An arginine on one helix, a few residues from a pair of histidines and an exposed phenylalanine, marks this site on a PadR-like transcriptional regulator from Deinococcus. The binder is an antibody Fv, with VH and VL each numbered sequentially. Every structure and binding outcome here comes from a computational prediction, not a measurement.

Target sequence: MPPRMTPQTIAVLLALAQDFDHDHYGFDLLRQTGLQSGTVYPALIRLETHGLVRHFWEEIDPTQAGRPRRRLYRLTASGIELARQLQGRQTGQGVGALA

Starting design: VH: EVQLVQSGAEVKKPGASVKVSCKASGYTFTVSAIYWVRQAPGQGLEWIGEIIILTGRTNFNEKFKSRATLTVDTSTSTAYLELSSLRSEDTAVYYCARSLLSSYWGQGTLVTVSS VL: DIQMTQSPSSLSASVGDRVTITCKASQNINNYLAWFQQKPGKAPKGLIYSASSLQSGVPSRFSGSGSGTDFTLTISSLQPEDFATYYCQQYGTPPYTFGQGTKVEIK

Co-folded model of the target and the binder:
């Protein structure tokens, strides 16, 4: 059951889909998309609320690393499925995009 | 397969402008910002700026801000760098590049500025 | 601007050697650091992002470590295709500056 998706939320979902086997810092998604934190993090919250994304806390010792722990994000199986459906629609439904 | 294909080499005189194109394919163009980087002969890499495709917003290295313009045409999935008031020290290979997470670079465009 | 200083500027090594390249930032950049490989006449190729995360398709002999200001790229067993110039780049604060490069040459 896909949520209603803004272009910004779709961009965040598809950015995660480009490497869905890895956990992603939110900041890397900012750099990848170029979108601001006030756009990316609400999109991540929305995606997580709909079961399309989940987060993990990175496994570091903040004292040894000299920085706080940060969230990592990954697509769920449902998120991967939706991303593939949207990529099919975004590529012009197969018209010449891959030839 | 993700590709960034750039326009061909250019020879320009000092004071002229150059416009380099970067056509993206194999991914949803609005997903990633496009960076521009240059490399003078025998030198390292220098970040010029970036354009956020979805919003059209740009960020520049201050060194280039007064002379560089970044634009996109989403209908053709093409990004452009225009550099004006060219000088001999602008002779370099200019690259477009995508996304740190799945880094892809164009093949480069040599711009030669000579009198 | 954040200065990125690589060490050494060049090195000579043999196939099978362990190679270590360092990159020092002039201020704290957390782990917002990428490593690139460039061969003559070619565009750079991304190797590592977030200081230690391997890009897809990059051999596991490449690894990155570090946080804050001091970062390291390691090639555990140098292969013939690894002779190239390596660059670090910070992406925490614009402008996203590169190190000056480290040329890895055949001994």
């Amino acid at each position: 059951m896909p949520p209603r998706m803004t272009p910004q939320t779709i961009a965040v979902l598809l950015a995660l889909a480009q490497d869905f086997d890895h956990d992603h810092y939110g900041f890397d998604l900012l750099r990848q998309t170029g979108l601001q934190s006030g756009t990316v993090y609400p999109a991540l919250i929305r995606l997580e609320t709909h079961g399309l994304v989940r987060h993990f806390w990175e496994e570091i010792d903040p004292t040894q690393a000299g920085r706080p722990r940060r969230r990592l994000y990954r697509l769920t199986a449902s998120g991967i499925e939706l991303a593939r459906q949207l990529q099919g629609r975004q590529t012009g439904q197969g018209v010449g995009a891959l030839a | 397969e993700v590709q960034l294909v750039q326009s061909g080499a250019e020879v320009k005189k000092p004071g002229a402008s150059v416009k380099v194109s970067c056509k993206a394919s194999g991914y949803t163009f609005t997903v990633s910002a496009i960076y521009w980087v240059r490399q003078a002969p025998g030198q390292g890499l220098e970040w010029i700026g970036e354009i956020i495709i979805l919003t059209g917003r740009t960020n520049f290295n201050e060194k280039f801000k007064s002379r560089a313009t970044l634009t996109v045409d989403t209908s053709t999935s093409t990004a452009y760098l225009e550099l004006s008031s060219l000088r001999s020290e602008d002779t370099a290979v200019y690259y477009c590049a995508r996304s740190l997470l799945s880094s892809y670079w164009g093949q480069g465009t040599l711009v030669t500025v000579s009198s | 601007d954040i200065q990125m200083t690589q060490s050494p500027s060049s090195l000579s090594a043999s196939v099978g050697d362990r190679v270590t390249i360092t990159c020092k930032a002039s201020q704290n950049i957390n782990n917002y650091l990428a490593w690139f490989q460039q061969k003559p006449g070619k565009a750079p190729k991304g190797l590592i992002y977030s200081a230690s995360s391997l890009q897809s398709g990059v051999p596991s002999r490449f690894s990155g470590s570090g946080s804050g200001t001091d970062f390291t790229l390691t090639i555990s067993s140098l292969q013939p295709e690894d002779f190239a110039t390596y660059y670090c780049q910070q992406y925490g604060t614009p402008p996203y500056t590169f190190g000056q490069g480290t040329k890895v040459e055949i001994k």

Each step is applied to the best design so far and compared with it.

Problem: VH Ser99 in CDR-H3 rests against target Gln32. What does S99G do?

Solution: The predicted effect is neutral, and the serine stays. Glycine only grazes Gln32, but the backbone of VH Leu101 gains a hydrogen bond to that residue, which may compensate.

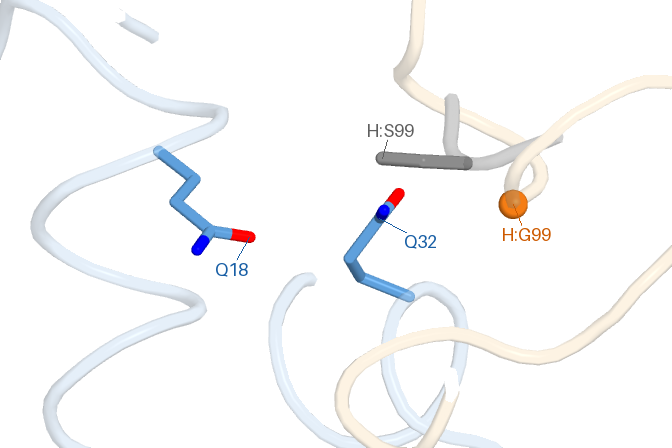
VH S99G near target Gln18 and Gln32, with the old side chain gray, the new one orange and target residues blue. Only one of the repeated predictions is pictured each time, with dashes for its possible hydrogen bonds; the text goes by what most predictions agree on, which may be fewer bonds.

Problem: VL Tyr96 in CDR-L3 packs against target Arg31 and hydrogen-bonds to it. How does Y96H fare?

Solution: The prediction hardly moves, so tyrosine is retained. Histidine keeps the hydrogen bond without the packing, suggesting that a smaller polar ring suffices.

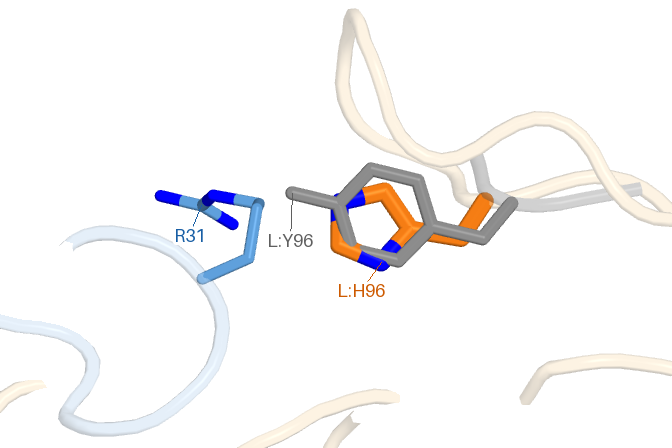
VL Y96H beside target Arg31.

Problem: VH Arg57 in CDR-H2 only brushes target Gln36. What follows from R57Y?

Solution: The predicted effect is strongly negative, and the change is dropped. The variant has no reliable binding pose, which so faint an original contact does not explain.

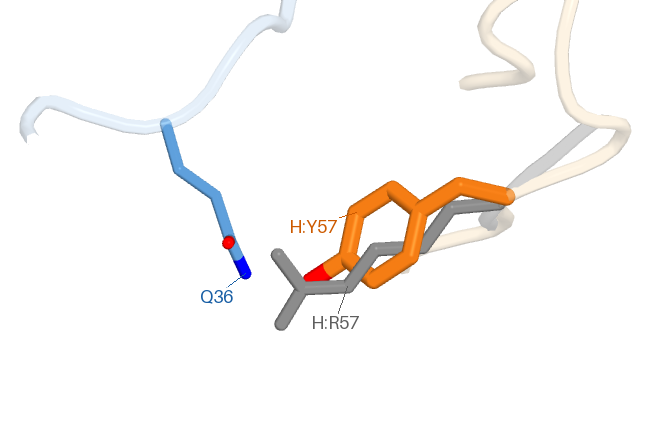
VH R57Y near target Gln36, overlaid on the earlier pose.

Problem: VH Arg98 in CDR-H3 hydrogen-bonds to target Gln18. What happens with R98K?

Solution: Arginine stays, because the predicted effect is large and negative. No convincing complex emerges. Lysine keeps the charge, so arginine's reach and multiple hydrogen-bond donors probably matter.

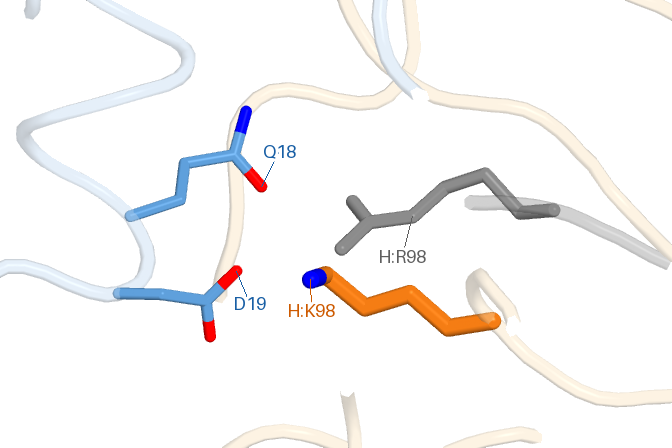
VH R98K with target Gln18 and Asp19.

Problem: In CDR-H3, VH Leu100 lies against target Arg31, while VH Ser102 skims target Gln18 and Asp19. What do L100N and S102A do together?

Solution: The predicted effect is strongly positive, and both changes carry forward. Asn100 packs against and hydrogen-bonds to target Gln32, while Ala102 lightly touches target Asp19 and His22. VH Arg98 gains a salt bridge to Asp19. CDR-H2 leaves target Pro7 and Gln8 and adds contacts at Thr33 and Gly34, and VH Ala33 loses its backbone bond to Gln32. Better polar pairing may explain the gain, but neither change can be credited alone.

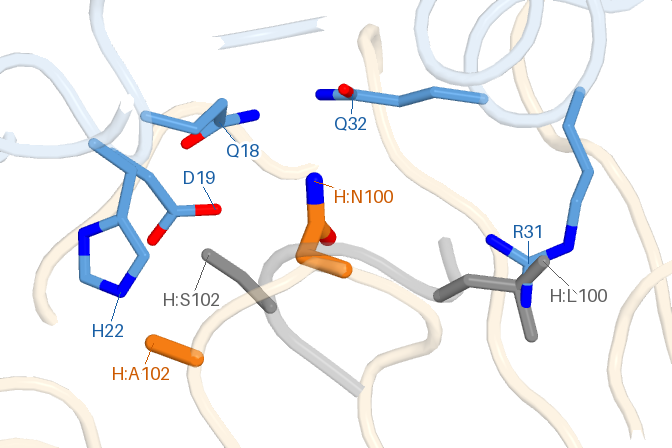
VH L100N and S102A among target Gln18, Asp19, His22, Arg31 and Gln32.

Problem: VH Leu101 in CDR-H3 sits against target His22 and His24, its backbone hydrogen-bonded to target Asp19. What is the result of L101Q?

Solution: A large negative effect is predicted, and leucine remains. Glutamine hydrogen-bonds to target His22 and Asp28, but the packing and backbone bond disappear. The histidine rings likely favor a broad nonpolar surface.

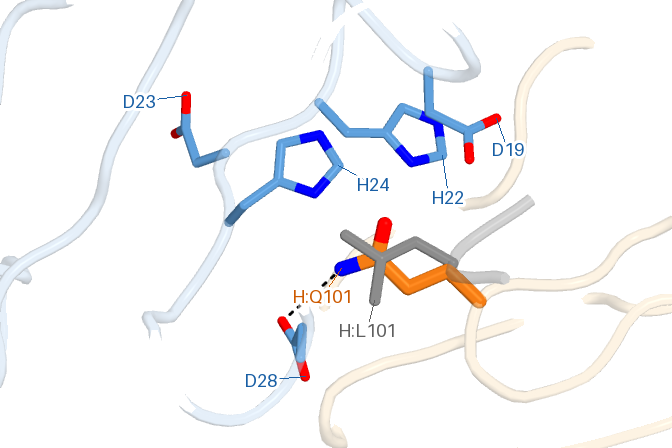
VH L101Q among target Asp19, His22, His24 and Asp28.

Problem: VL Asn30 in CDR-L1 makes glancing contact with target Arg70. How does N30D compare?

Solution: The predicted effect is positive, and aspartate is adopted. It only grazes target Arg67 and Arg70, but its negative charge may attract both without a salt bridge.

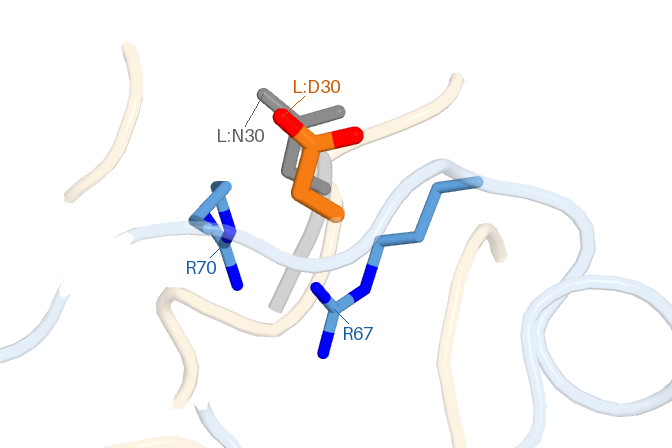
VL N30D near target Arg67 and Arg70.

Problem: VH Leu101 now packs against target His22, His24 and Asp28, with its backbone still bonded to Asp19. What about L101E?

Solution: The change is discarded for a strongly negative predicted effect. The Fv finds no dependable pose, plausibly because glutamate removes nonpolar packing and brings negative charge close to the target's aspartates.

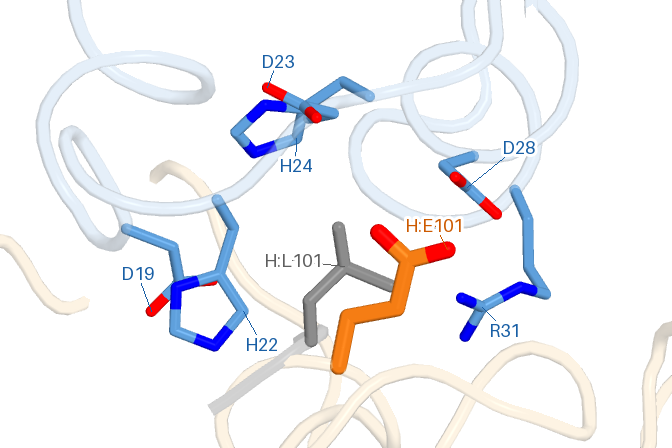
VH L101E near target His22, His24 and Asp28, overlaid on the earlier pose.

Problem: VL Tyr49, a framework residue, leans on target His22. What does Y49F do?

Solution: Here the predicted effect is negative, so tyrosine stays. Phenylalanine still packs against His22, and the contacts do not reveal why the hydroxyl matters.

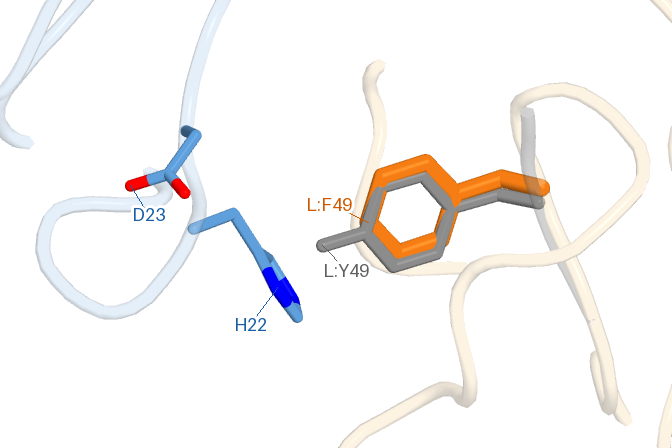
VL Y49F beside target His22 and Asp23.

Problem: VL Tyr32 in CDR-L1 packs against target Tyr25 and Phe27 and hydrogen-bonds to target Arg70. How does Y32M perform?

Solution: The predicted effect is sharply negative, and it is not kept. The pose becomes uncertain, probably because methionine offers neither a ring for the aromatic pair nor a hydroxyl for the arginine.

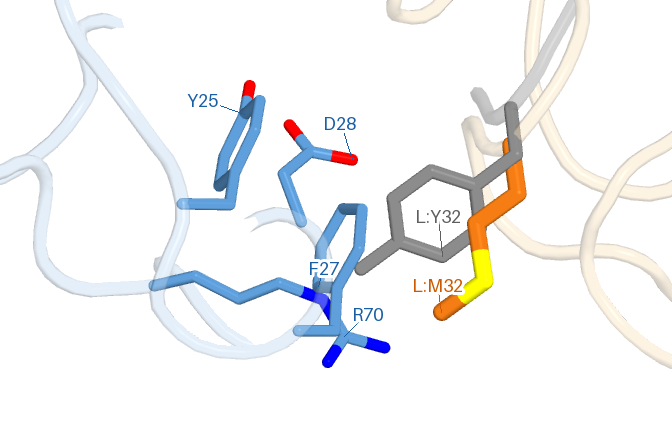
VL Y32M with target Tyr25, Phe27 and Arg70.

Problem: VL Tyr91 in CDR-L3 lies against target Arg31. What comes of Y91K?

Solution: Tyrosine remains, as the predicted effect is strongly negative. No credible pose is found. Lysine replaces a ring suited to arginine with a charge that likely repels it.

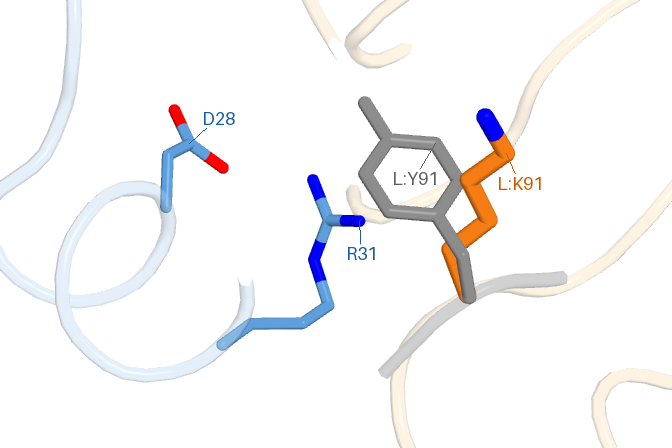
VL Y91K near target Asp28 and Arg31, overlaid on the earlier pose.

Problem: In CDR-H3, VH Ser99 and Ala102 make backbone hydrogen bonds to target Arg31 and Asp19, respectively. What do S99D and A102S do together?

Solution: The pair has a large negative predicted effect and is dropped. The complex is no longer placed reliably. Aspartate may disturb the loop, or the restored serine may undo an earlier gain; this step cannot separate the two.

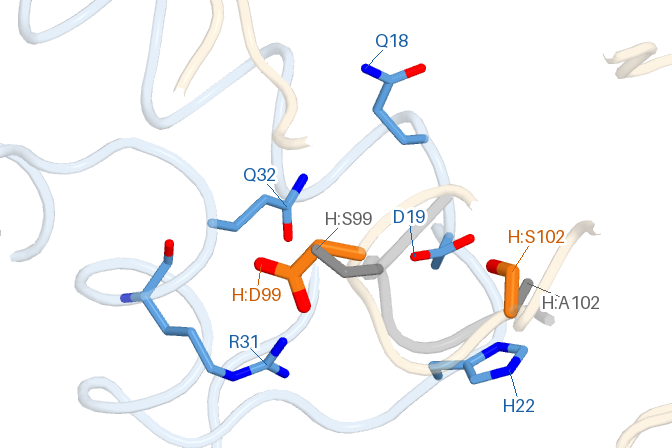
VH S99D and A102S near target Asp19, Arg31 and Gln32, overlaid on the earlier pose.

Problem: VH Leu101 still contacts target Asp19, His22, His24 and Asp28. How does L101Y fare?

Solution: The predicted effect is roughly nil, and leucine stays. Tyrosine packs against all four and hydrogen-bonds to His24 and Asp28. VH Arg98 adds contacts with target Gln18, while VH Ser99 and Ala102 lose their backbone bonds. The ring seems to supply the nonpolar surface that glutamine and glutamate lack.

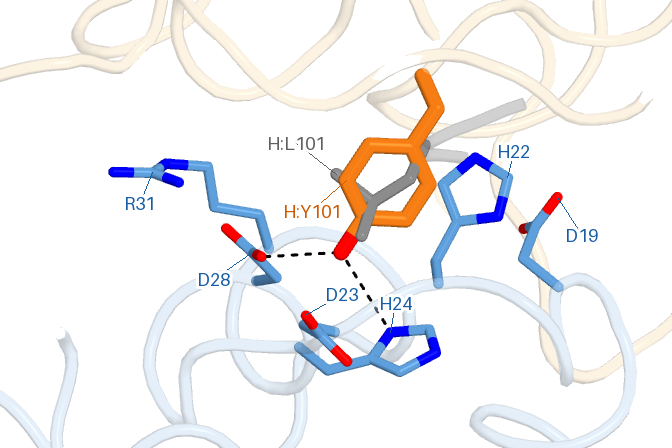
VH L101Y among target Asp19, His22, His24 and Asp28.

Problem: VL Tyr91 presents its ring to target Arg31. What happens with Y91N?

Solution: A negative effect is predicted, so the ring is retained. Asn91 makes a backbone hydrogen bond to Arg31, but the packing goes, as does VH Ser99's bond to that arginine. Together with the lysine result, this suggests that aromatic packing matters here.

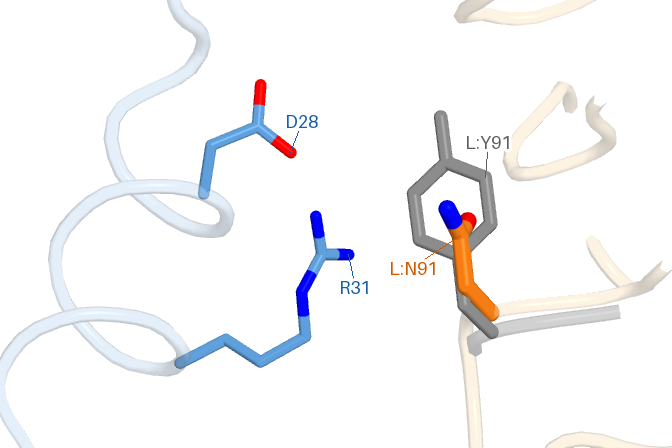
VL Y91N beside target Asp28 and Arg31.

Problem: In CDR-H2, VH Ile52 packs against target Thr33 and Gly34, and VH Arg57 grazes Gly34. What follows from I52R with R57L?

Solution: The predicted effect is strongly negative, and neither is kept. The Fv binds in a different pose, with Arg52 against target His22 and bonded to the backbone of target Asp23, while Leu57 has no stable contact. Lost isoleucine packing may contribute, but replacing Arg57 was already costly with tyrosine.

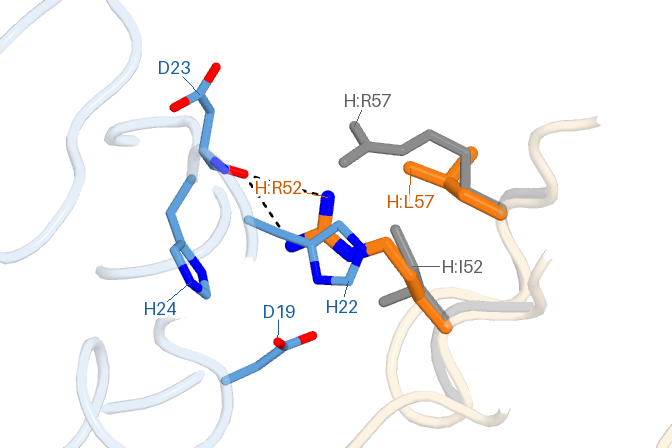
VH I52R and R57L near target His22 and Asp23, with the old binder overlaid on the new pose.

Problem: VL Asp30 lightly touches target Arg67 and Arg70. What does D30Q do?

Solution: Aspartate stays, since the predicted effect is negative. Glutamine grazes the same arginines, and VH Ser99 loses its bond to target Arg31. Both neutral amides trail aspartate, which points to charge as the useful feature.

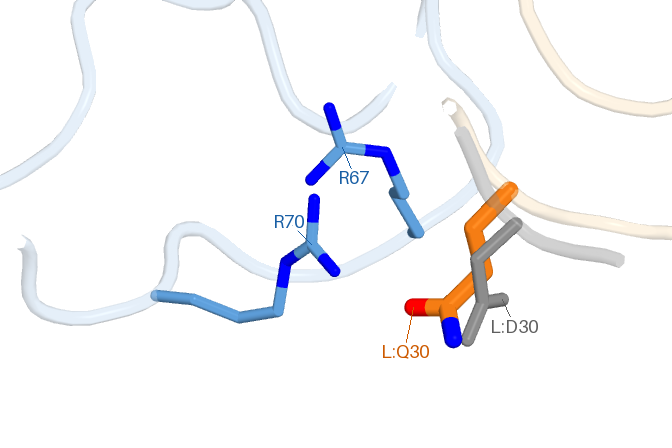
VL D30Q near target Arg67 and Arg70.

Problem: VH Val31 in CDR-H1 nestles against target Ala11, Leu14 and Gln18. How does V31L compare?

Solution: The predicted effect is negative, and valine remains. Leucine still packs against Ala11 and Leu14 and makes a backbone bond to Gln18. VH Ala33 regains its bond to target Gln32, but VH Ser99 and Leu101 lose their backbone bonds and VH Ile52 leaves target Thr33. The extra bulk may shift the Fv.

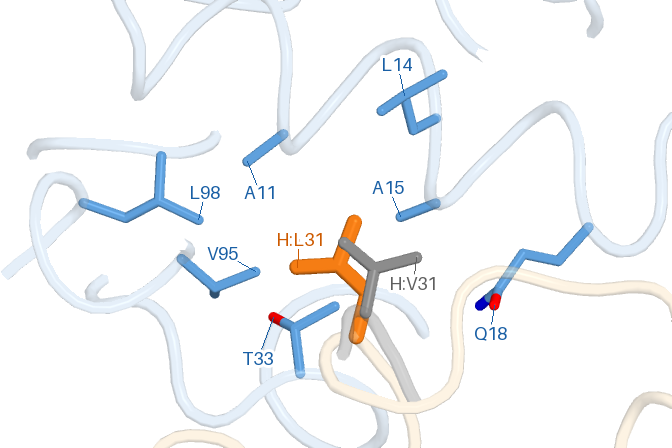
VH V31L with target Ala11, Leu14, Ala15 and Gln18.

Problem: VH Tyr27 in CDR-H1 rests on target Gln18. What is the result of Y27F?

Solution: The change is kept, with a positive predicted effect. Phenylalanine preserves the packing, and VH Ser32 gains a hydrogen bond to Gln18. Losing the hydroxyl may let the loop settle more favorably.

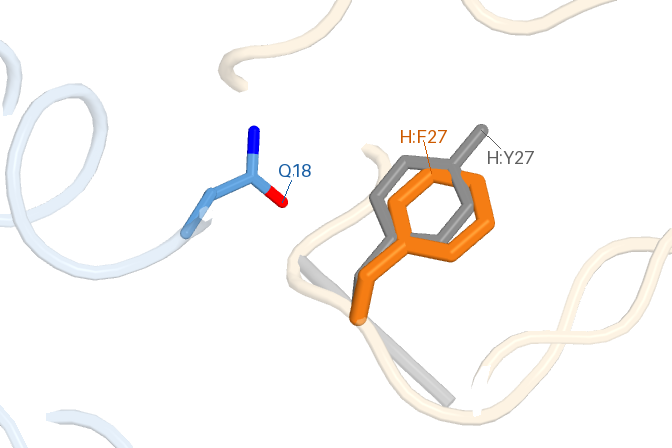
VH Y27F beside target Gln18.

The best design overall carries VH Y27F, L100N and S102A, plus VL N30D. It is predicted to bind far better than the start, with a confidently modelled interface.

Final design: VH: EVQLVQSGAEVKKPGASVKVSCKASGFTFTVSAIYWVRQAPGQGLEWIGEIIILTGRTNFNEKFKSRATLTVDTSTSTAYLELSSLRSEDTAVYYCARSNLASYWGQGTLVTVSS VL: DIQMTQSPSSLSASVGDRVTITCKASQNIDNYLAWFQQKPGKAPKGLIYSASSLQSGVPSRFSGSGSGTDFTLTISSLQPEDFATYYCQQYGTPPYTFGQGTKVEIK

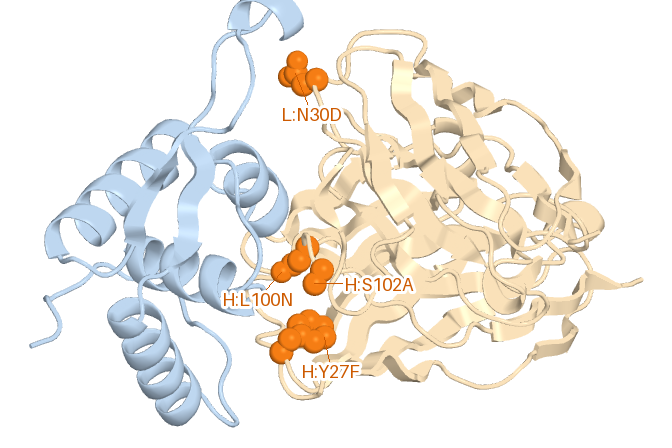
The final complex, with the target pale blue, the binder pale orange and the side chains that differ from the start as orange spheres.

For this target, the predictions favor a CDR-H3 with VH Arg98 pairing with target Asp19 and a leucine or tyrosine at VH 101 covering target His22 and His24. VH Asn100, against target Gln32, and VH Ala102 are supported as a pair. In CDR-H1, they favor compact VH Val31 against target Ala11 and Leu14, and VH Phe27 against target Gln18.

On VL, they favor Tyr32 against target Tyr25, Phe27 and Arg70, Tyr91 against target Arg31, Tyr49 against target His22, and a negative charge at position 30 near target Arg67 and Arg70. VL 96 tolerates histidine, and VH 99 tolerates glycine.

The predictions argue against glutamine or glutamate at VH 101, lysine at VH 98, extra bulk at VH 31, and giving up the rings at VL 32 and 91. VH Arg57 also appears worth keeping despite its faint contact. New hydrogen bonds alone do not seem to repay lost packing at this site.